The target was a lysozyme from Ferrovum sp., possibly a single domain of a larger protein. Its binding site combined helical residues, including Arg62, Val65, Leu66, Glu93, Trp96 and Asp100, with loops bearing Asp25, Val27, Asp31, Pro42 and Ile125.

Target sequence: MSNWLQIAVPFVQTEEGCRLTAYPDPVSGGDPWTIGYGATGPHIIEGLVWTQEQADTDLKARLTVLGNTILAAAKVALNDNQLAALMDFAYNEGLWALLDTSTLWRFLQQGDYDEAAAQFPLWDIACGRPVMGLETRRMRERTLFLTPVQTA

The starting design was a helical minibinder of 86 residues: RNFRRRVRRLLRREGRRLLRRLRRRPRVSRHEFNRLFNRYGIDILMEEVDEELVREPLELHSLIVRRNGGIIDEESVREIIEEFLA

Here is the predicted structure of the unmutated complex.
């Protein structure tokens, strides 16, 4: 398992929480159903039950895809902490929000790491209002992004 | 080989799922849209493990967001997806 995946998995597990029985979308009262650490998909339906191992395996797979996608898109160097922070952001706020519309990504591609880090707290809105839980998550991502990686 | 055709099939499938969800609440903030799009877009990446697959969803996302502004409307999303996949 890659070092950035070893960092990101427990970070996301702490932030998302885990449910082992599929639960409905509160807006629809049904589909899309959610399970594990926020997983959705065409096979996640009412009545699905996962073991903890299935939930962890699914999260690792999703984060592996996100981490590799972010690395392929980046024009600058990312250390393992920076990548893990971006992976949590992408998992929660959206990969395409990060890559397409975020000022965070634009600063990052210019090599402006400190300016990029300052953008994390600005992504604290849900349903048109600031949410303390999101602000806290964004600050943890920023702290991780700014934490130097120890060189072996 | 028919890489683009496979990606567009997945986009059509996930686009129908996204639109079905949006019909339940047809006007959403950009932030909520980004999260919904992310859920269905990650499903595409999980089925086709190829980092280049982000390009088509990225272009589609950009078209939707830039045409709608701060509130994203289901009818606009449907029209853009239909045009994109034509």
């Amino acid at each position: 398992m890659s070092n950035w995946l070893q960092i990101a998995v427990p970070f996301v597990q702490t932030e998302e929480g885990c449910r082992l029985t599929a639960y409905p979308d509160p807006v629809s009262g049904g589909d899309p159903w959610t399970i594990g650490y926020g997983a959705t998909g065409p096979h996640i339906i009412e009545g699905l039950v996962w073991t903890q191992e299935q939930a962890d395996t699914d999260l690792k797979a999703r984060l592996t895809v996100l981490g590799n996608t972010i690395l392929a898109a980046a024009k600058v160097a990312l250390n393992d902490n920076q990548l893990a922070a971006l992976m949590d952001f992408a998992y929660n706020e959206g990969l395409w929000a990060l890559l397409d519309t975020s000022t965070l990504w634009r600063f990052l591609q210019q090599g402006d790491y400190d300016e990029a880090a300052a953008q994390f707290p600005l992504w604290d809105i849900a349903c048109g209002r600031p949410v303390m839980g999101l602000e806290t998550r964004r600050m943890r991502e920023r702290t991780l992004f700014l934490t130097p990686v120890q060189t072996a | 080989r028919n890489f683009r055709r496979r990606v567009r099939r997945l986009l059509r499938r996930e686009g129908r799922r996204l639109l079905r969800r949006l019909r339940r609440r047809p006007r959403v903030s950009r932030h909520e849209f980004n999260r919904l799009f992310n859920r269905y877009g990650i499903d595409i990446l999980m089925e086709e493990v190829d980092e280049e697959l982000v390009r088509e969803p990225l272009e589609l996302h950009s078209l939707i967001v830039r045409r709608n502004g701060g509130i994203i409307d289901e009818e606009s999303v449907r029209e853009i997806i239909e045009e994109f996949l034509a």

All structures and binding outcomes here were computational estimates, and none was measured. Each variant was made from the running best and compared with it. Mutations always refer to the binder.

## Variant 1: N34R

N34R caused a large drop in predicted affinity. Asn34, in the binder's second helix, had rested against target Ala97. The much longer arginine may not have fitted there, but the variant could not be placed reliably on the target, leaving the cause uncertain.

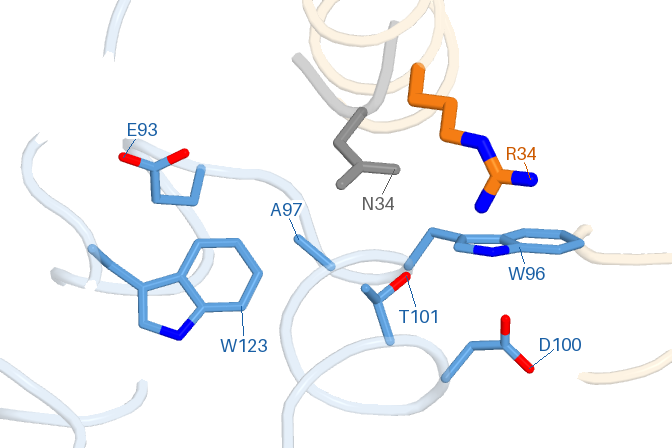
N34R is shown near target Trp96 and Ala97, with the old side chain gray, the new one orange and target residues blue. Throughout, dashed lines are the polar contacts of just the one model drawn; the text follows the consensus of the predictions, so the two can differ.

## Variant 2: R17N

With R17N, the design was predicted to bind worse. Arg17, in the first helix, had lain against target Gly41 and Pro42, whereas the shorter asparagine made no lasting contact. Binder Arg21 also lost its packing against target Asp25 and Val27, so the cost may have extended beyond the mutated position.

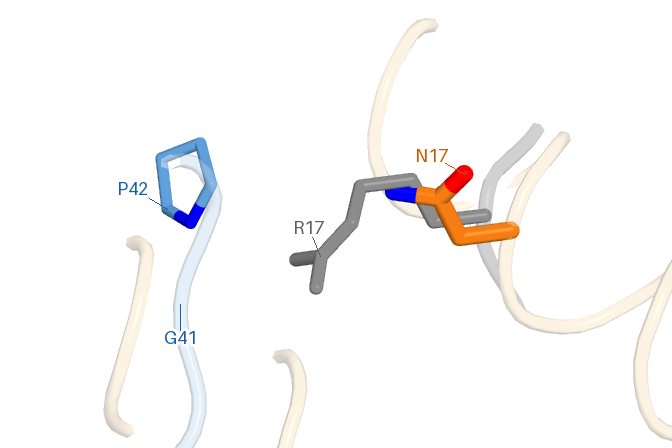
R17N is shown beside target Gly41 and Pro42.

## Variant 3: R25E

R25E improved the modelled interface and became the running best. The arginine in this binder loop had packed against target Val27, which the glutamate only grazed, so local contact did not explain the gain. Elsewhere, binder Arg35 gained a hydrogen bond to the backbone of target Ile125, while binder Asn38 exchanged a hydrogen bond to target Tyr91 for packing against Trp96.

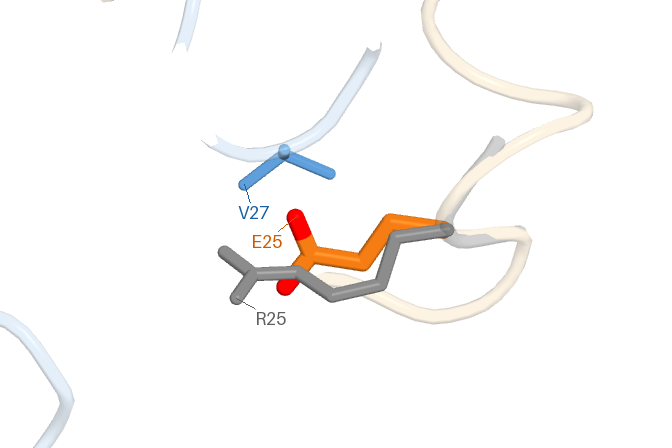
R25E is shown next to target Val27.

## Variant 4: D43N

Predicted affinity increased with D43N, which was carried forward. This second-helix mutation gave up a salt bridge to target Arg62, and the neutral asparagine only brushed that residue and the Thr40–Pro42 loop. However, binder Ile42 now packed against Arg62, and the backbone of binder Ser62 hydrogen-bonded to target Asp100. These gains may have outweighed the salt bridge, since exposed ion pairs often contribute little.

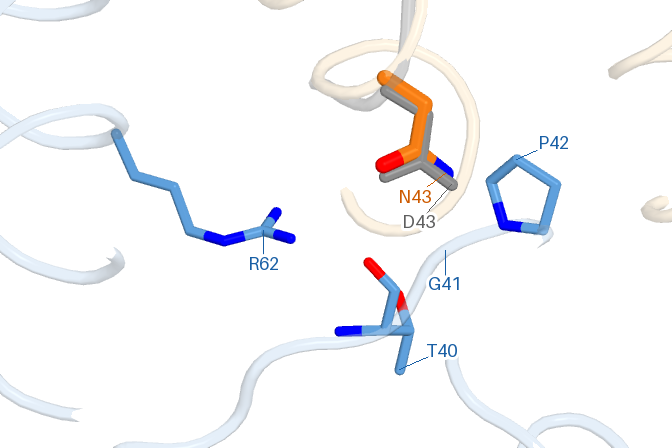
D43N is shown with target Thr40, Gly41, Pro42 and Arg62.

## Variant 5: E25K + N43S

E25K + N43S left predicted affinity essentially unchanged and was not kept. Like their predecessors, Lys25 and Ser43 hardly touched the target. Binder His31 swapped packing on target Trp123 and Ile125 for a hydrogen bond to Glu93. With a positive residue tolerated at position 25, at least in this pair, charge alone seemed an unlikely explanation for the earlier gain there.

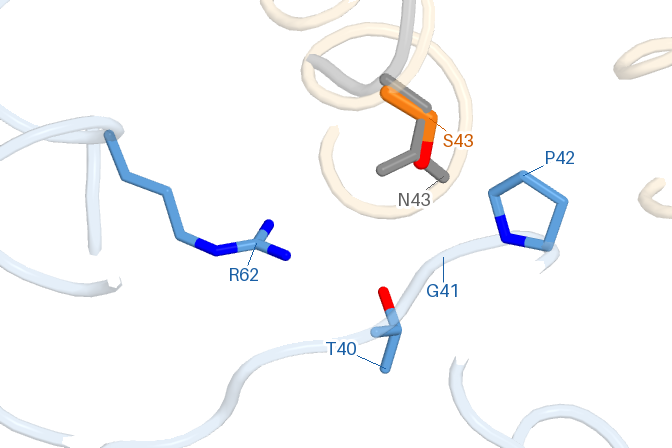
N43S is shown near target Thr40, Pro42 and Arg62.

## Variant 6: R21A

The modelled interface deteriorated with R21A. From the first helix, Arg21 had formed a salt bridge with target Asp25 and packed against Val27 and Pro32. Alanine offered neither the charge nor the reach, and new contacts elsewhere apparently failed to compensate.

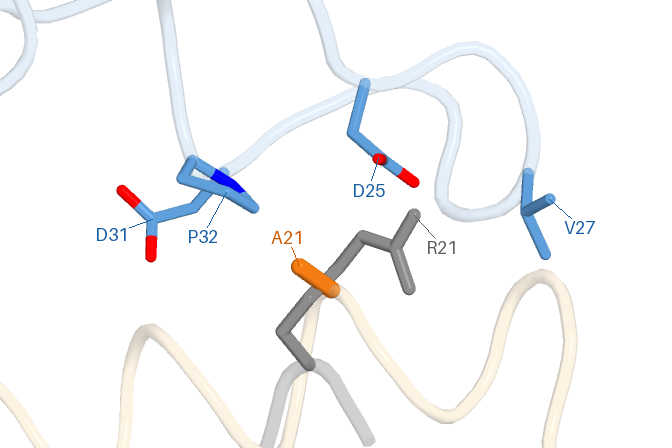
R21A is shown facing target Asp25, Val27 and Pro32.

## Variant 7: R13K + E25D

R13K + E25D was predicted to bind about as well as the running best, which stayed in place. Both mutations conserved charge. Lys13, in the first helix, skimmed target Pro42 just as arginine had, and binder Asp25 settled against target Val27 with no evident net benefit.

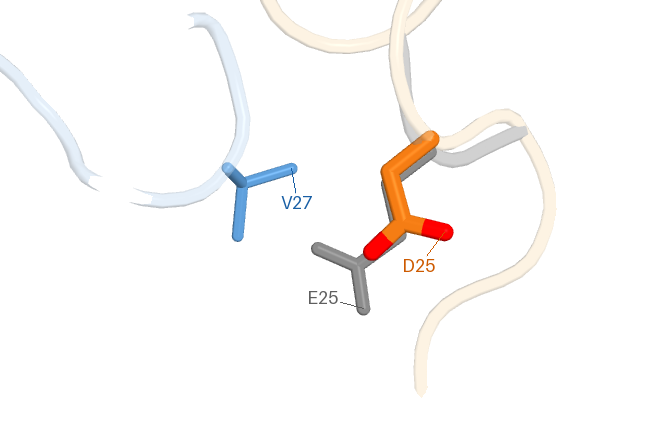
E25D is shown beside target Val27.

## Variant 8: L45W

Predicted affinity was far lower with L45W. Leu45, in the second helix, had nestled against target Val65 and Trp96. No dependable binding arrangement emerged for the variant, but a plausible inference was that the bulky indole overfilled this hydrophobic space.

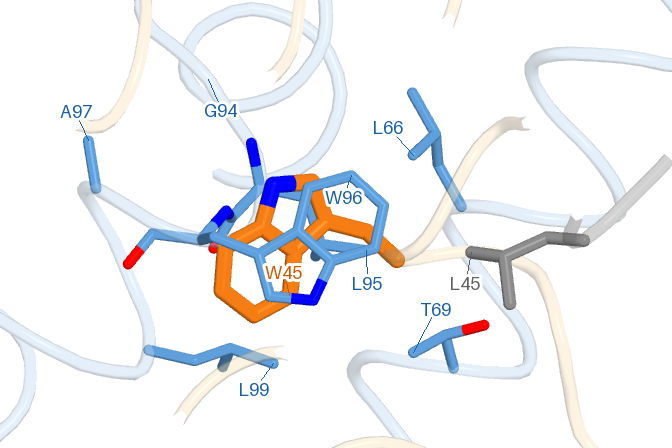
L45W is shown near target Leu66, Thr69 and Trp96, with the variant laid onto the earlier design's pose.

## Variant 9: R35E

R35E lowered predicted affinity. Arg35, in the second helix, had packed against target Glu93, formed a salt bridge with it and hydrogen-bonded to the backbone of Ile125. Glutamate lost these interactions and put a negative charge close to Glu93, probably turning attraction into repulsion.

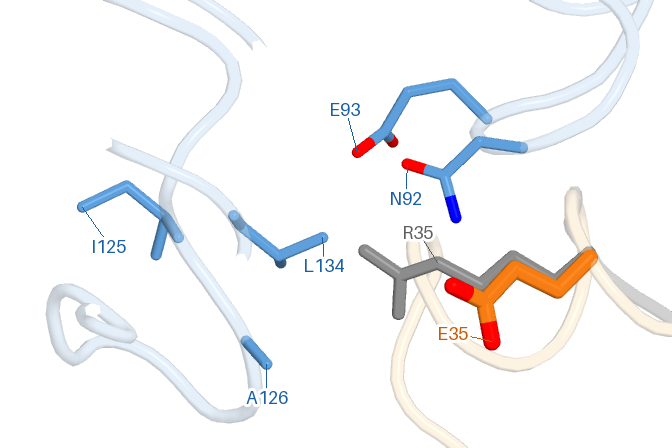
R35E is shown with target Glu93 and Ile125.

## Variant 10: R39S + V54L

The pair R39S + V54L was predicted to bind worse. In the second helix, Ser39 hydrogen-bonded to target Thr40 but lacked the arginine's salt bridge to Asp25 and hydrogen bond to Thr34. In the third, Leu54 kept the valine's contact with target Thr69 and added Trp96 and Leu99. The lost polar contacts may have outweighed the extra packing, although neither mutation was tested alone.

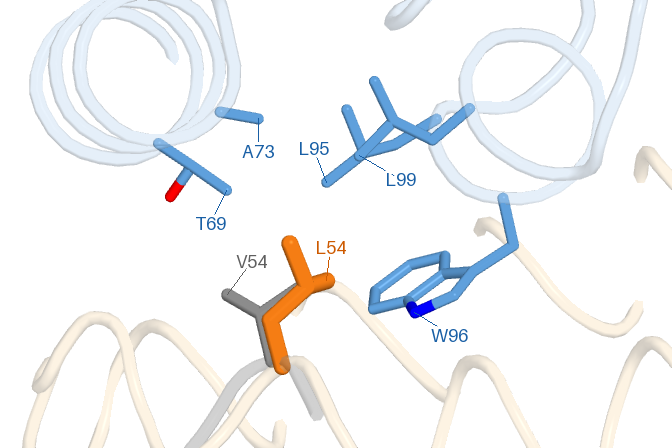
V54L is shown among target Thr69, Trp96 and Leu99.

## Variant 11: R35H

Under R35H, the modelled interface deteriorated. Histidine hydrogen-bonded to the backbone of target Asn92 but, being shorter and mostly neutral, replaced none of the arginine's interactions with Glu93 and Ile125. Avoiding a negative charge at position 35 thus appeared insufficient.

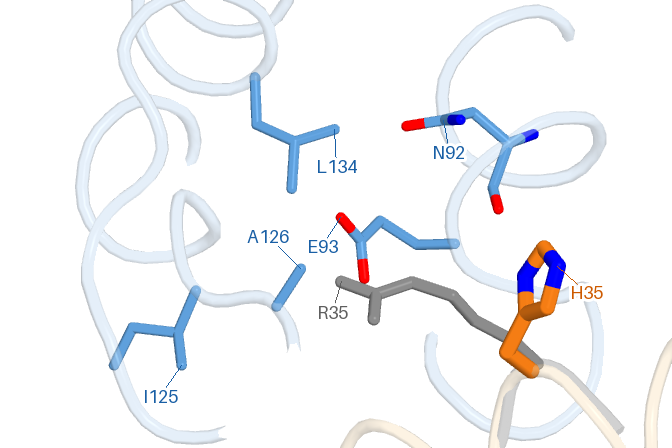
R35H is shown near target Asn92, Glu93 and Ile125.

## Variant 12: R17M + S62Y

Predicted affinity held steady with R17M + S62Y, and the running best was retained. Met17 lost the arginine's contacts with target Gly41 and Pro42. Tyr62, in the third helix, preserved the backbone hydrogen bond to target Asp100 and also packed against it. One change may have offset the other, or methionine may simply have been better tolerated than asparagine at position 17.

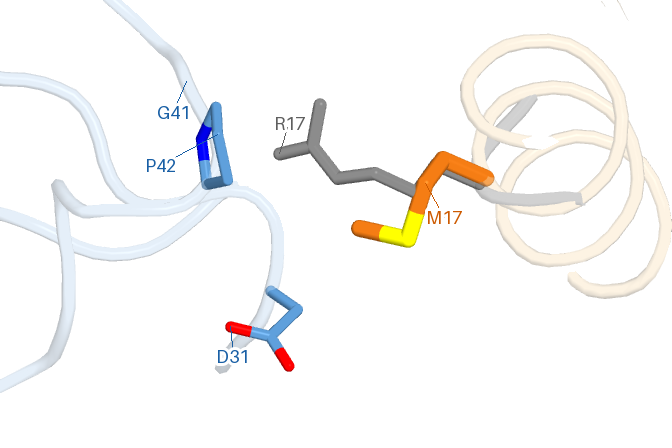
R17M is shown with target Asp31, Gly41 and Pro42.

## Variant 13: R20H + I42D

R20H + I42D was predicted to bind much worse. His20, in the first helix, lost the arginine's salt bridge to target Asp31. Asp42 gave up the isoleucine's packing against target Arg62 and Leu66 and scarcely reached Trp96. A charge beside a hydrophobic surface is usually costly, but either mutation could have driven the decline.

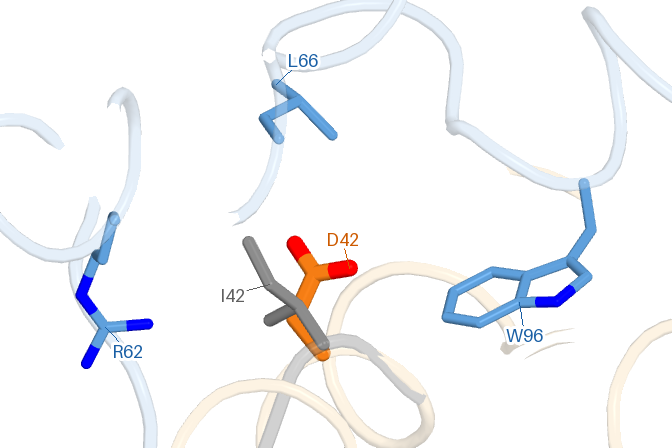
I42D is shown near target Arg62, Leu66 and Trp96.

## Variant 14: I42L

I42L sharply decreased predicted affinity, and the variant had no reliable modelled position on the target. Leucine is as large and nonpolar as isoleucine but branches farther from the backbone, which might have altered the fit against target Arg62 and Leu66. The contacts could not settle the cause.

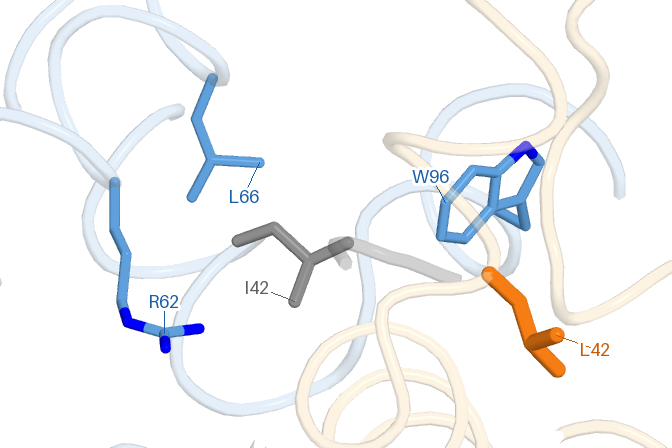
I42L is shown by target Arg62 and Leu66, with the variant laid onto the earlier design's pose.

## Variant 15: I42L + P57L

With I42L + P57L, predicted affinity was higher, and the pair became the running best. Leu42 packed against target Arg62 and Leu66, as isoleucine had, and also reached Val65. Leu57, like the proline before it, lay against target Trp96. Comparison with I42L alone showed that P57L made the difference when Leu42 was present, perhaps by steadying the third helix, since proline lacks a backbone hydrogen-bond donor. P57L was never tested by itself.

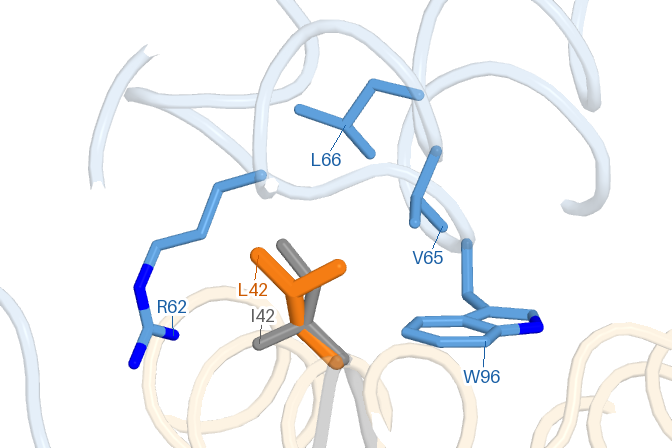
I42L is shown with target Arg62, Val65 and Leu66.

## Variant 16: L45A

The modelled interface deteriorated markedly with L45A. Alanine lost the leucine's contact with target Trp96 and barely met Val65, and binder Arg24 and Arg35 lost hydrogen bonds to the target backbone. Together with L45W, this suggested that position 45 needed a closely fitting, medium-sized hydrophobic side chain.

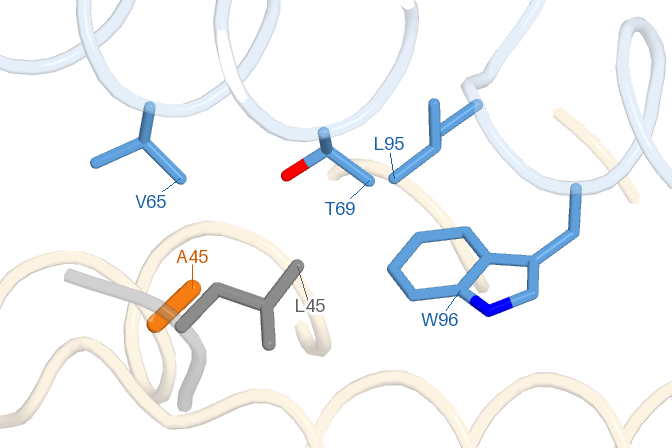
L45A is shown between target Val65 and Trp96.

## Variant 17: R35K + N43K

Predicted affinity fell steeply with R35K + N43K. Despite its positive charge, Lys35 retained neither the salt bridge to target Glu93 nor the hydrogen bond to Ile125. Lys43 only grazed the target's Thr40–Pro42 loop, and binder Arg17 lost a salt bridge to target Asp31. The result fitted a preference for arginine's forked guanidinium group at position 35, though N43K may have contributed.

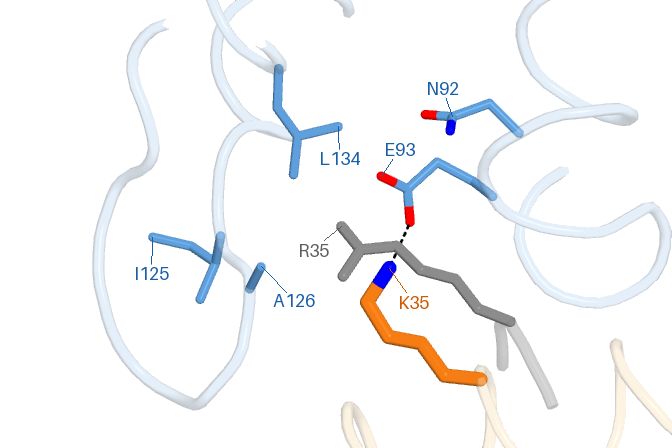
R35K is shown near target Glu93 and Ile125.

## The final design and its target

The overall best was variant 15, carrying R25E + I42L + D43N + P57L. It was predicted to bind far better than the starting design, with a confidently modelled interface.

Final sequence: RNFRRRVRRLLRREGRRLLRRLRREPRVSRHEFNRLFNRYGLNILMEEVDEELVRELLELHSLIVRRNGGIIDEESVREIIEEFLA

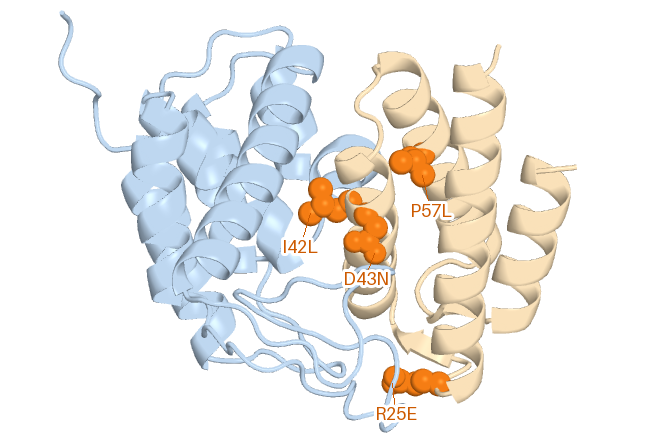
The final complex is shown with the target pale blue, the binder pale orange and side chains differing from the start as orange spheres.

The predictions favored a hydrophobic core against target Val65, Leu66 and Trp96, supplied by binder Phe37 and leucines 42, 45, 57 and 58. Leucine suited position 45, while Leu42 was favored only alongside Leu57. Around this core, binder Asn38 hydrogen-bonded to the target backbone and His61 to target Asp100, although neither was varied.

The target's acidic residues appeared to call for arginines: binder Arg35 for Glu93, Arg21 for Asp25 and, on less direct evidence, Arg39 for Asp25 and Arg20 for Asp31. Position 43 favored neutral asparagine over aspartate, and position 25 favored glutamate over arginine, with other charged residues tolerated in paired mutations. The predictions argued against arginine at position 34, a tiny or bulky residue at 45, any of the tested replacements for Arg35 and, more tentatively, a charge at 42.